The starting design is a nanobody modelled against a fimbrial protein from Enterobacterales, with all three binding loops (CDRs) touching a patch of strands and loops.

Target: MSEKYIRLLQAGAFCQLTVILLYSALSHAAPGDMTFKGTLIDQPACTISQGTDPYVNFGKDILTTKIDGVNYKKEANYTIVCSNNVNNSLRMRLEGQGSSFDSKAVLTSNKDVGVAIYIGSTRVGVNEWFNFTYPTKPVINLVPVKKTNVILKGGSFSGAVQFKVDYQ

Starting nanobody: QVQLAETGGGLVQPGGARTLSCAASESGYRILNMGWYRQAPGKPRELVAEITEDGDTDYGDSLKGRFTISRDNAANTVNLQMNNLAPEDTALYYCNAMGLRGTRINEYWGQGTQVTVSS

Predicted complex (target, then binder):
């Protein structure tokens, strides 16, 4: 008895769904009606490849007294390949945590050290979108910054960001 | 989540030694810094020792030489060797770790293990 009711309910739901779809397909515009058309597109399908993990690691041998937002700058070594682009006007951001002393700098395992992000010579913040035109990739430079008026302890520090790409 | 399991606390006589151990458990995390803090009754929590992934160490004031931190990255285990213990070393000792997952760094704390140096 319950199996027959389940089959009837499934058939009833299927019929209602079919009738709704058929009714919509038969609709026509009348004078004074407004009709809509749009084409849905997917976001760009981009693959980011780099020689290292998206994890930011500046490692050893950084002199604490020379961290000044200029020394120890490192260019990110990455490639970007996008497919299914409806246009090449894209934007990118590096997603991550901001440091407590400088919200534009990426948080690291040393709370007094962050990593600033430069697109060419222009500073951008972590989680901040910046524009580019594919296939020309942005030149991304990373540079350590420190909290003011601290004496940094020695040792390694590390952090991470993730690339995100979207249309402008 | 990172969970920290502390062992090695207990009662010790003045001049004695203790080794504290802490294992970090959780898959999918990269454990960055690990360390030990302590808190005596009525006092703020203070750094005892910290060790980075690469083995760089930092110690609380006047603890270097008596206390030695070491780490096994394959096991995500940190050890604190405490020598020449004195009554002022009596405290609740907390394991601390920084866990990275994706792009997020979070701090995790153990429940603490009591070290009591008898007078």
């Amino acid at each position: 008895m319950s199996e027959k009711y389940i089959r009837l309910l499934q058939a009833g739901a299927f019929c209602q769904l079919t009738v709704i779809l058929l009714y919509s397909a038969l609709s026509h515009a009348a004078p004074g009606d407004m009709t809509f058309k749009g084409t849905l597109i997917d976001q760009p399908a981009c693959t980011i490849s780099q020689g290292t993990d998206p994890y930011v690691n500046f490692g050893k041998d950084i002199l604490t007294t020379k961290i000044d937002g200029v020394n120890y700058k490192k260019e990110a070594n990455y490639t970007i390949v996008c497919s299914n682009n409806v246009n090449n006007s894209l934007r990118m951001r590096l997603e991550g945590q901001g440091s407590s002393f400088d919200s534009k700098a990426v948080l690291t395992s040393n709370k007094d050290v962050g990593v600033a992000i430069y697109i060419g010579s222009t500073r951008v913040g972590v989680n901040e979108w910046f524009n580019f035109t594919y296939p020309t990739k942005p030149v991304i430079n990373l540079v350590p910054v420190k909290k003011t008026n601290v004496i940094l302890k020695g040792g390694s520090f590390s952090g991470a960001v993730q690339f995100k790409v979207d249309y402008q | 989540q990172v969970q920290l399991a502390e062992t090695g606390g207990g009662l010790v006589q003045p001049g004695g030694a203790r080794t504290l151990s802490c294992a970090a458990s959780e898959s999918g995390y990269r454990i960055l810094n690990m360390g030990w803090y302590r808190q005596a009754p009525g006092k703020p929590r203070e750094l005892v020792a910290e060790i980075t992934e690469d083995g760089d160490t930092d110690y609380g004031d006047s603890l270097k030489g008596r206390f030695t931190i070491s780490r096994d990255n394959a096991a995500n285990t940190v050890n604190l060797q405490m020598n020449n213990l004195a009554p002022e070393d009596t405290a609740l000792y907390y394991c601390n770790a920084m866990g990275l997952r994706g792009t997020r760094i979070n701090e995790y704390w153990g429940q603490g293990t009591q070290v009591t140096v008898s007078s």

Structures and binding changes here are computational predictions that no measurement has confirmed. Residues are numbered sequentially along each chain, without an antibody numbering scheme.

CDR1 meets target Tyr55 and Ser109. The acidic CDR2 faces the target loop from Lys153 to Ser156, while CDR3 lies across target Gln97, Leu107 to Ser109 and Ala160 to Gln162. Mutations are always in the nanobody. Each variant is made from, and compared with, the best design so far, called the reference.

What happens when p.Asp54Glu in CDR2 joins p.Leu100Lys, p.Arg104Lys and p.Glu107Gly in CDR3?

Result: Predicted binding is greatly reduced, and no reliable placement emerges. In the reference, Asp54 hydrogen-bonds to target Ser156, Leu100 rests on target Ala160, Arg104 touches target Gln97, and Glu107 pairs with target Lys111. Charging a nonpolar contact or deleting a salt bridge could each be costly.

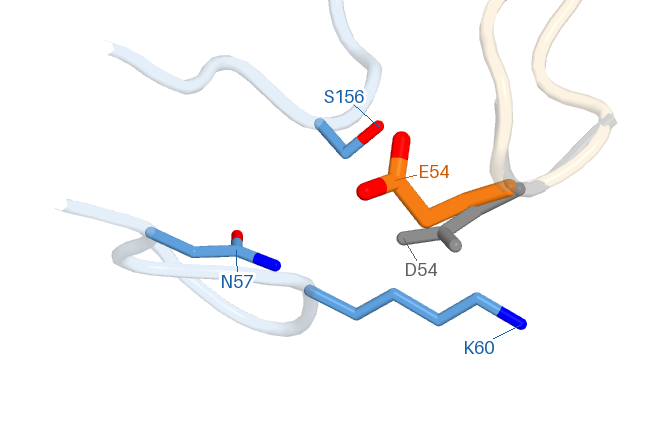
Position 54 (p.Asp54Glu) near target Asn57, Lys60 and Ser156, with the old side chain gray, the new one orange and the target blue. Throughout, dashed lines are the polar contacts of just the one model drawn; the text counts only contacts that most of the models share.

What does p.Asp54Phe do alone?

Result: Predicted binding is improved. Aspartate touched target Lys60 and hydrogen-bonded to Ser156. Phenylalanine lies against target Asn57 and Ser156, and its backbone hydrogen-bonds to Lys60. The broad ring probably covers enough surface to outweigh lost hydrogen bonds, including one from nanobody Arg30 to target Tyr55. This variant becomes the reference.

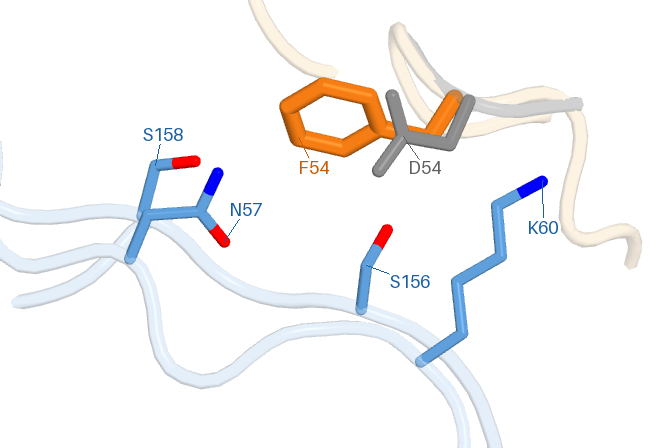
The p.Asp54Phe site with target Asn57, Lys60, Ser156 and Ser158.

How do p.Leu100Ile and p.Ile105Leu fare in CDR3?

Result: Predicted binding is sharply reduced, with no trustworthy pose. Leu100 had nestled against target Tyr55 and Ala160, and Ile105 against target Leu107 and Thr108. Both swaps only move a branch in the side chain, so shape may matter at one or both sites.

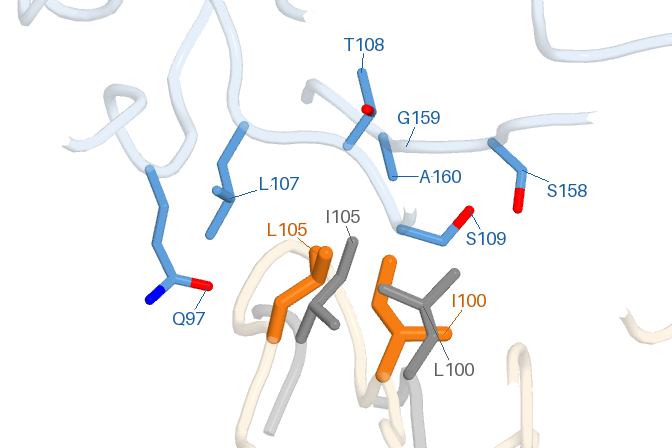
Mutations p.Ile105Leu and p.Leu100Ile amid target Leu107, Thr108 and Ala160.

What about p.Met98Leu with p.Thr103Val, also in CDR3?

Result: The pair gives improved predicted binding. Leu98 keeps methionine's contact with target Ser109. Val103 retains threonine's contacts with target Gly96, Ala160 and Val161 and also reaches Gln162. Trading a hydroxyl for a methyl plausibly suits this largely nonpolar patch, though neither mutation is isolated. Both carry forward.

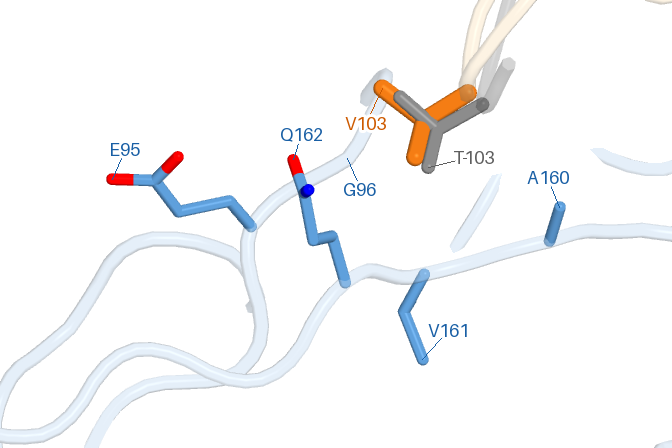
The p.Thr103Val site beside target Gly96, Ala160, Val161 and Gln162.

What follows from p.Thr52Leu and p.Asp58Tyr in CDR2, plus p.Gly99Ala and p.Ile105Met in CDR3?

Result: Predicted binding is improved, making this the new reference. Leu52 gives up threonine's hydrogen bond to target Ser156 and settles against Gly155. Tyr58 trades a salt bridge with target Lys153 for contact with that lysine and a hydrogen bond to the Gly154 backbone. Glycines leave the backbone exposed, which may let larger side chains lie close.

Met105 keeps isoleucine's contacts and adds target Ser109, while position 99 makes no lasting contact before or after. Elsewhere, nanobody Asn33 gains a hydrogen bond to the target Ser109 backbone, and nanobody Asp56 loses one to target Ser156. The gain belongs to the group of mutations.

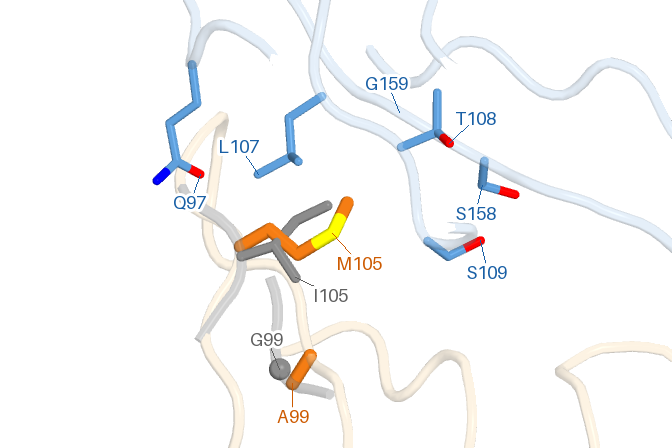
Mutations p.Ile105Met and p.Gly99Ala near target Gln97, Leu107, Thr108 and Ser109.

How does p.Tyr58Glu behave with p.Gly102Asn in CDR3?

Result: Predicted binding is reduced. Glu58 forms a salt bridge with target Lys153, but nanobody Glu50 loses its own, so the lysine merely changes partners. The hydrogen bonds from position 58 to target Gly154 and from nanobody Asn33 to target Ser109 disappear. Asn102, like the glycine, only grazes the target.

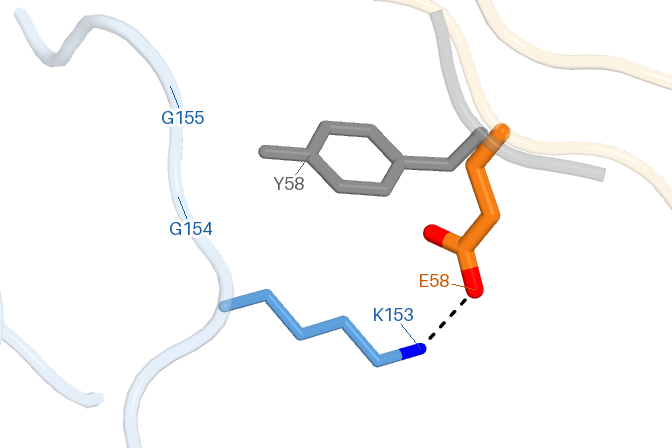
The p.Tyr58Glu site facing target Lys153, Gly154 and Gly155.

What comes of p.Phe54Arg, p.Asp56Glu and p.Tyr58Arg in CDR2 with p.Val103Phe in CDR3?

Result: Predicted binding is much reduced, and the nanobody cannot be placed with confidence. Both CDR2 rings give way to positive charges near target lysines, and the acid beside target Gly155 lengthens. Phenylalanine may also crowd valine's site by target Ala160. These possible causes cannot be separated.

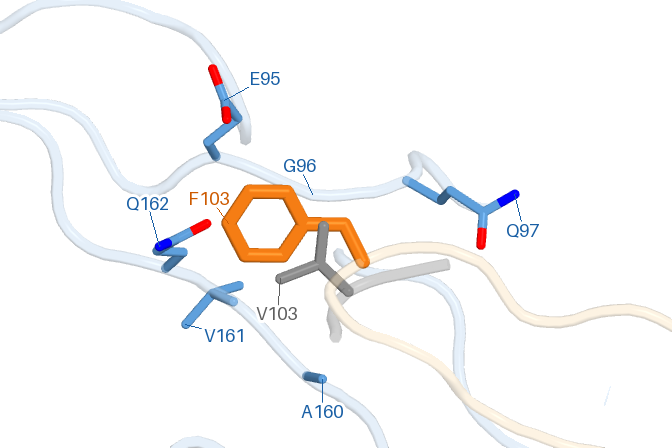
The p.Val103Phe site among target Gly96, Ala160, Val161 and Gln162.

And p.Tyr58Lys with p.Val103Ile?

Result: This variant shows reduced predicted binding. Lys58 holds none of tyrosine's contacts, and nanobody Glu50 loses its salt bridge to target Lys153. Ile103 keeps valine's contacts and adds target Glu95. Repulsion between the lysines is therefore the likelier cause.

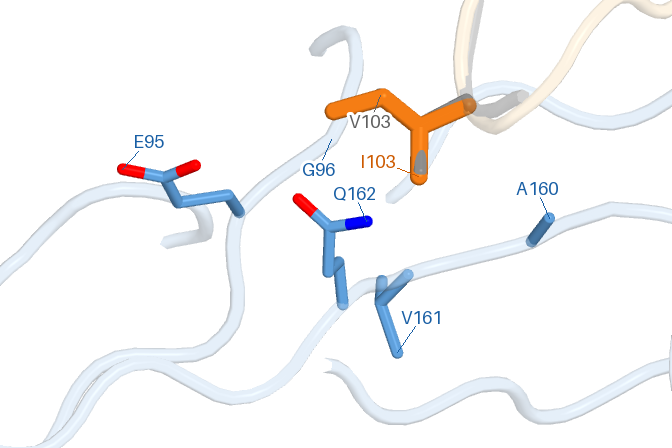
The p.Val103Ile site with target Glu95, Gly96, Ala160 and Gln162.

What if CDR1 takes p.Arg30Ser and p.Leu32Val, alongside p.Tyr58Thr and p.Arg104Lys?

Result: Predicted binding is greatly reduced, without a dependable pose. Arg30 had paired with target Asp53 and leaned on Tyr55, Leu32 had touched target Ser109, and Tyr58 had reached target Gly154. The shorter replacements probably fall short of these partners. Arg104 had only brushed target Gln97.

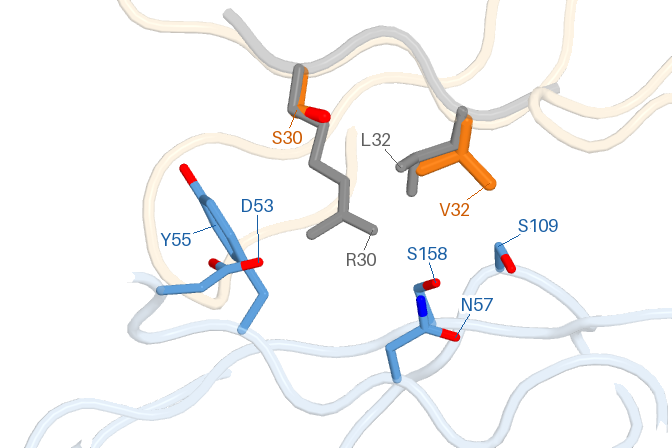
Mutations p.Arg30Ser and p.Leu32Val near target Asp53, Tyr55 and Ser109.

What is the effect of p.Arg30Lys with p.Leu100Glu?

Result: Predicted binding is strongly reduced. Lys30 keeps the positive charge but loses target Asp53 and Tyr55, ending up near the like-charged target Arg7. Glu100 leaves target Tyr55 and Ala160 for a salt bridge with that arginine. Nanobody Phe54 and Val103 also lose contacts, suggesting that the new ion pair comes at the expense of the overall fit.

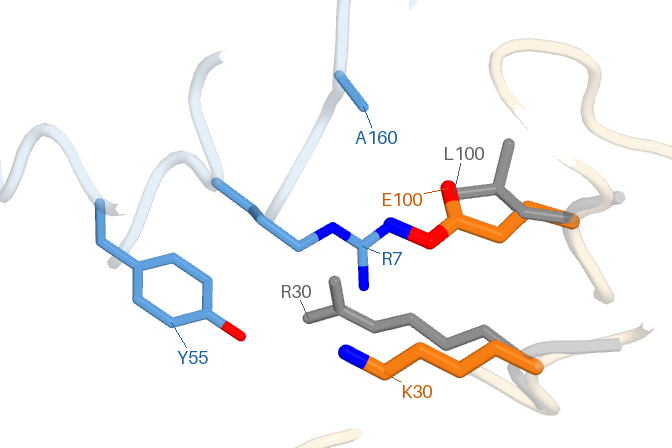
Mutations p.Arg30Lys and p.Leu100Glu with target Arg7, Tyr55 and Ala160.

How do p.Arg30Leu, p.Tyr58Trp, p.Leu98Phe and p.Arg104Lys work together?

Result: Predicted binding is heavily reduced, and the nanobody sits differently. Leu30 cannot pair with target Asp53 and instead touches Arg7. Trp58 lies over target Gly154 and Gly155 without tyrosine's hydrogen bond. Phe98 still meets target Ser109, and Lys104 remains marginal. The changed pose makes individual effects hard to read.

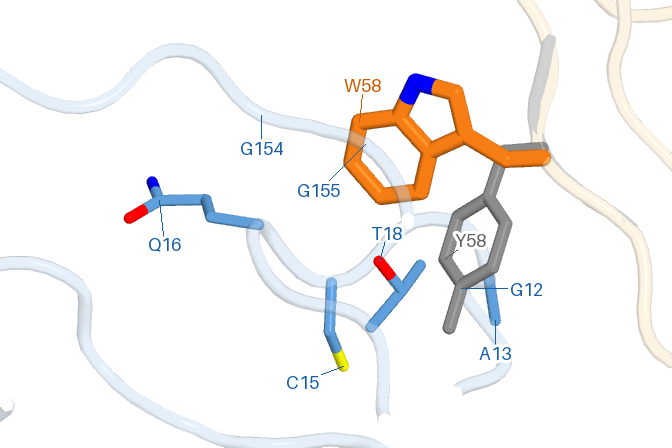
The p.Tyr58Trp site with target Gly154, Gly155 and residues between Gly12 and Thr18.

What does p.Leu52Val do by itself?

Result: Predicted binding is greatly reduced. Valine loses leucine's contact with target Gly155 and only skims Ser156. Nanobody Asp56 regains its hydrogen bond to target Ser156, but Phe54 slips off target Asn57. Valine may fit poorly because it has neither leucine's reach nor the original threonine's hydroxyl.

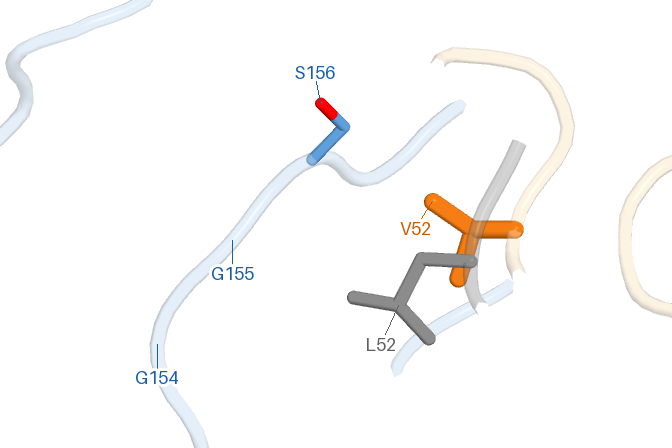
The p.Leu52Val site beside target Gly154, Gly155 and Ser156.

What happens with p.Leu98Lys and p.Met105Thr?

Result: Predicted binding is severely reduced, and no convincing pose is found. Leu98 and Met105 had both touched target Ser109, with methionine also covering Leu107 and Thr108. A charge and a short polar group both seem ill suited to replacing that nonpolar cover.

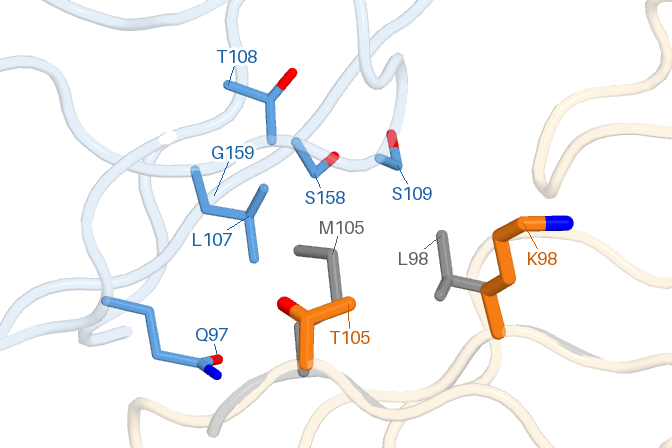
Mutations p.Met105Thr and p.Leu98Lys near target Leu107, Thr108 and Ser109.

And p.Met105Thr alone?

Result: Again, predicted binding is greatly reduced and the pose is uncertain. Threonine is thus sufficient for a large loss, leaving the effect of Lys98 unknown. It is probably too short or polar to cover target Leu107 as methionine does.

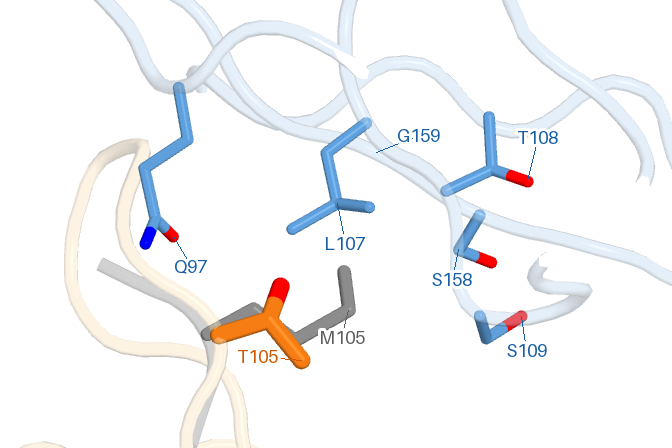
The p.Met105Thr site with target Gln97, Leu107, Thr108 and Ser109.

How does p.Met105Ile compare?

Result: Predicted binding is essentially unchanged, and the reference keeps methionine. Isoleucine preserves the backbone hydrogen bond to target Gln97 and the contacts with Leu107 and Thr108, giving up Ser109 at no evident cost. Since it branches where threonine does, nonpolar bulk seems to be what threonine lacks.

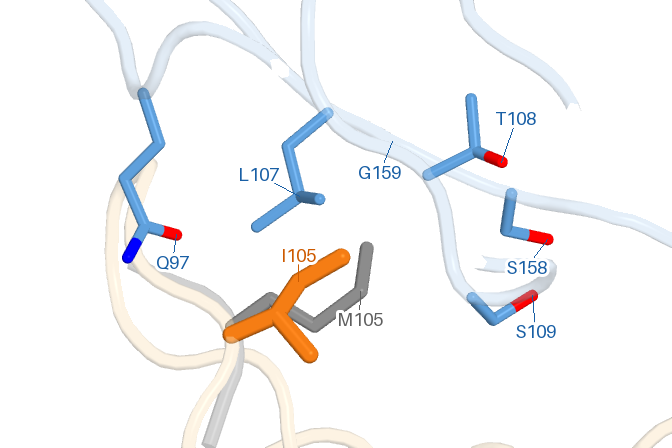
The p.Met105Ile site with target Gln97, Leu107, Thr108 and Ser109.

What results from p.Asp56Lys, p.Tyr58Val, p.Leu98Met and p.Arg104Gly?

Result: Predicted binding is far reduced, with no secure placement. Lys56 reverses the charge beside target Gly155, near Lys153, and Val58 cannot make tyrosine's hydrogen bond to target Gly154. Gly104 removes little contact but could loosen CDR3, while Met98 restores the starting residue by target Ser109. No single cause is isolated.

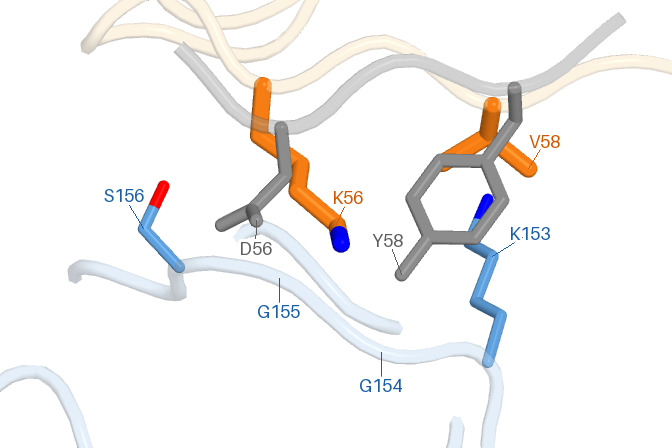
Mutations p.Asp56Lys and p.Tyr58Val along target Lys153 to Ser156.

The best design overall carries p.Thr52Leu, p.Asp54Phe, p.Asp58Tyr, p.Met98Leu, p.Gly99Ala, p.Thr103Val and p.Ile105Met. Its predicted binding is greatly improved over the start, and its modelled interface is moderately confident.

Final nanobody: QVQLAETGGGLVQPGGARTLSCAASESGYRILNMGWYRQAPGKPRELVAEILEFGDTYYGDSLKGRFTISRDNAANTVNLQMNNLAPEDTALYYCNALALRGVRMNEYWGQGTQVTVSS

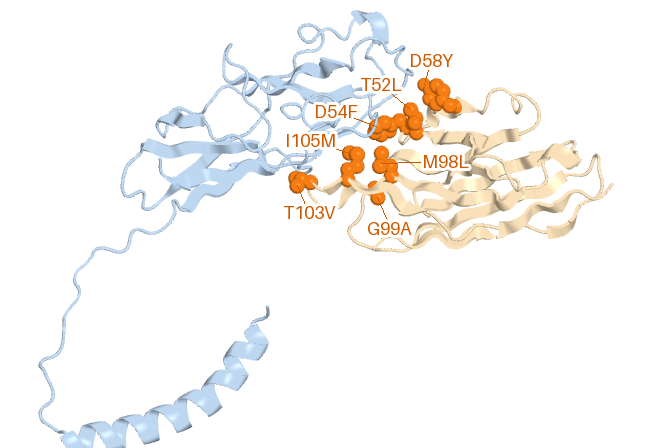
The final complex, with the target pale blue, the nanobody pale orange and side chains that differ from the start as orange spheres.

Against this target, the predictions favor a CDR2 with sizeable uncharged side chains: Leu52 against target Gly155, Phe54 against target Asn57 and Ser156, and Tyr58 along target Lys153 and Gly154, with nanobody Glu50 supplying the salt bridge. In CDR3 they favor nonpolar residues: Leu98 at target Ser109, Leu100 at target Tyr55 and Ala160, Val103 by target Val161, and methionine or isoleucine at 105 over target Leu107. In CDR1 they favor keeping Arg30 at target Asp53 and Tyr55.

The clearest things to avoid are valine at 52 and threonine at 105, each damaging to predicted binding on its own. Positive charges near target Lys153, charges at 100 and replacements for Arg30 also look unfavorable, although that evidence comes only from variants with several mutations.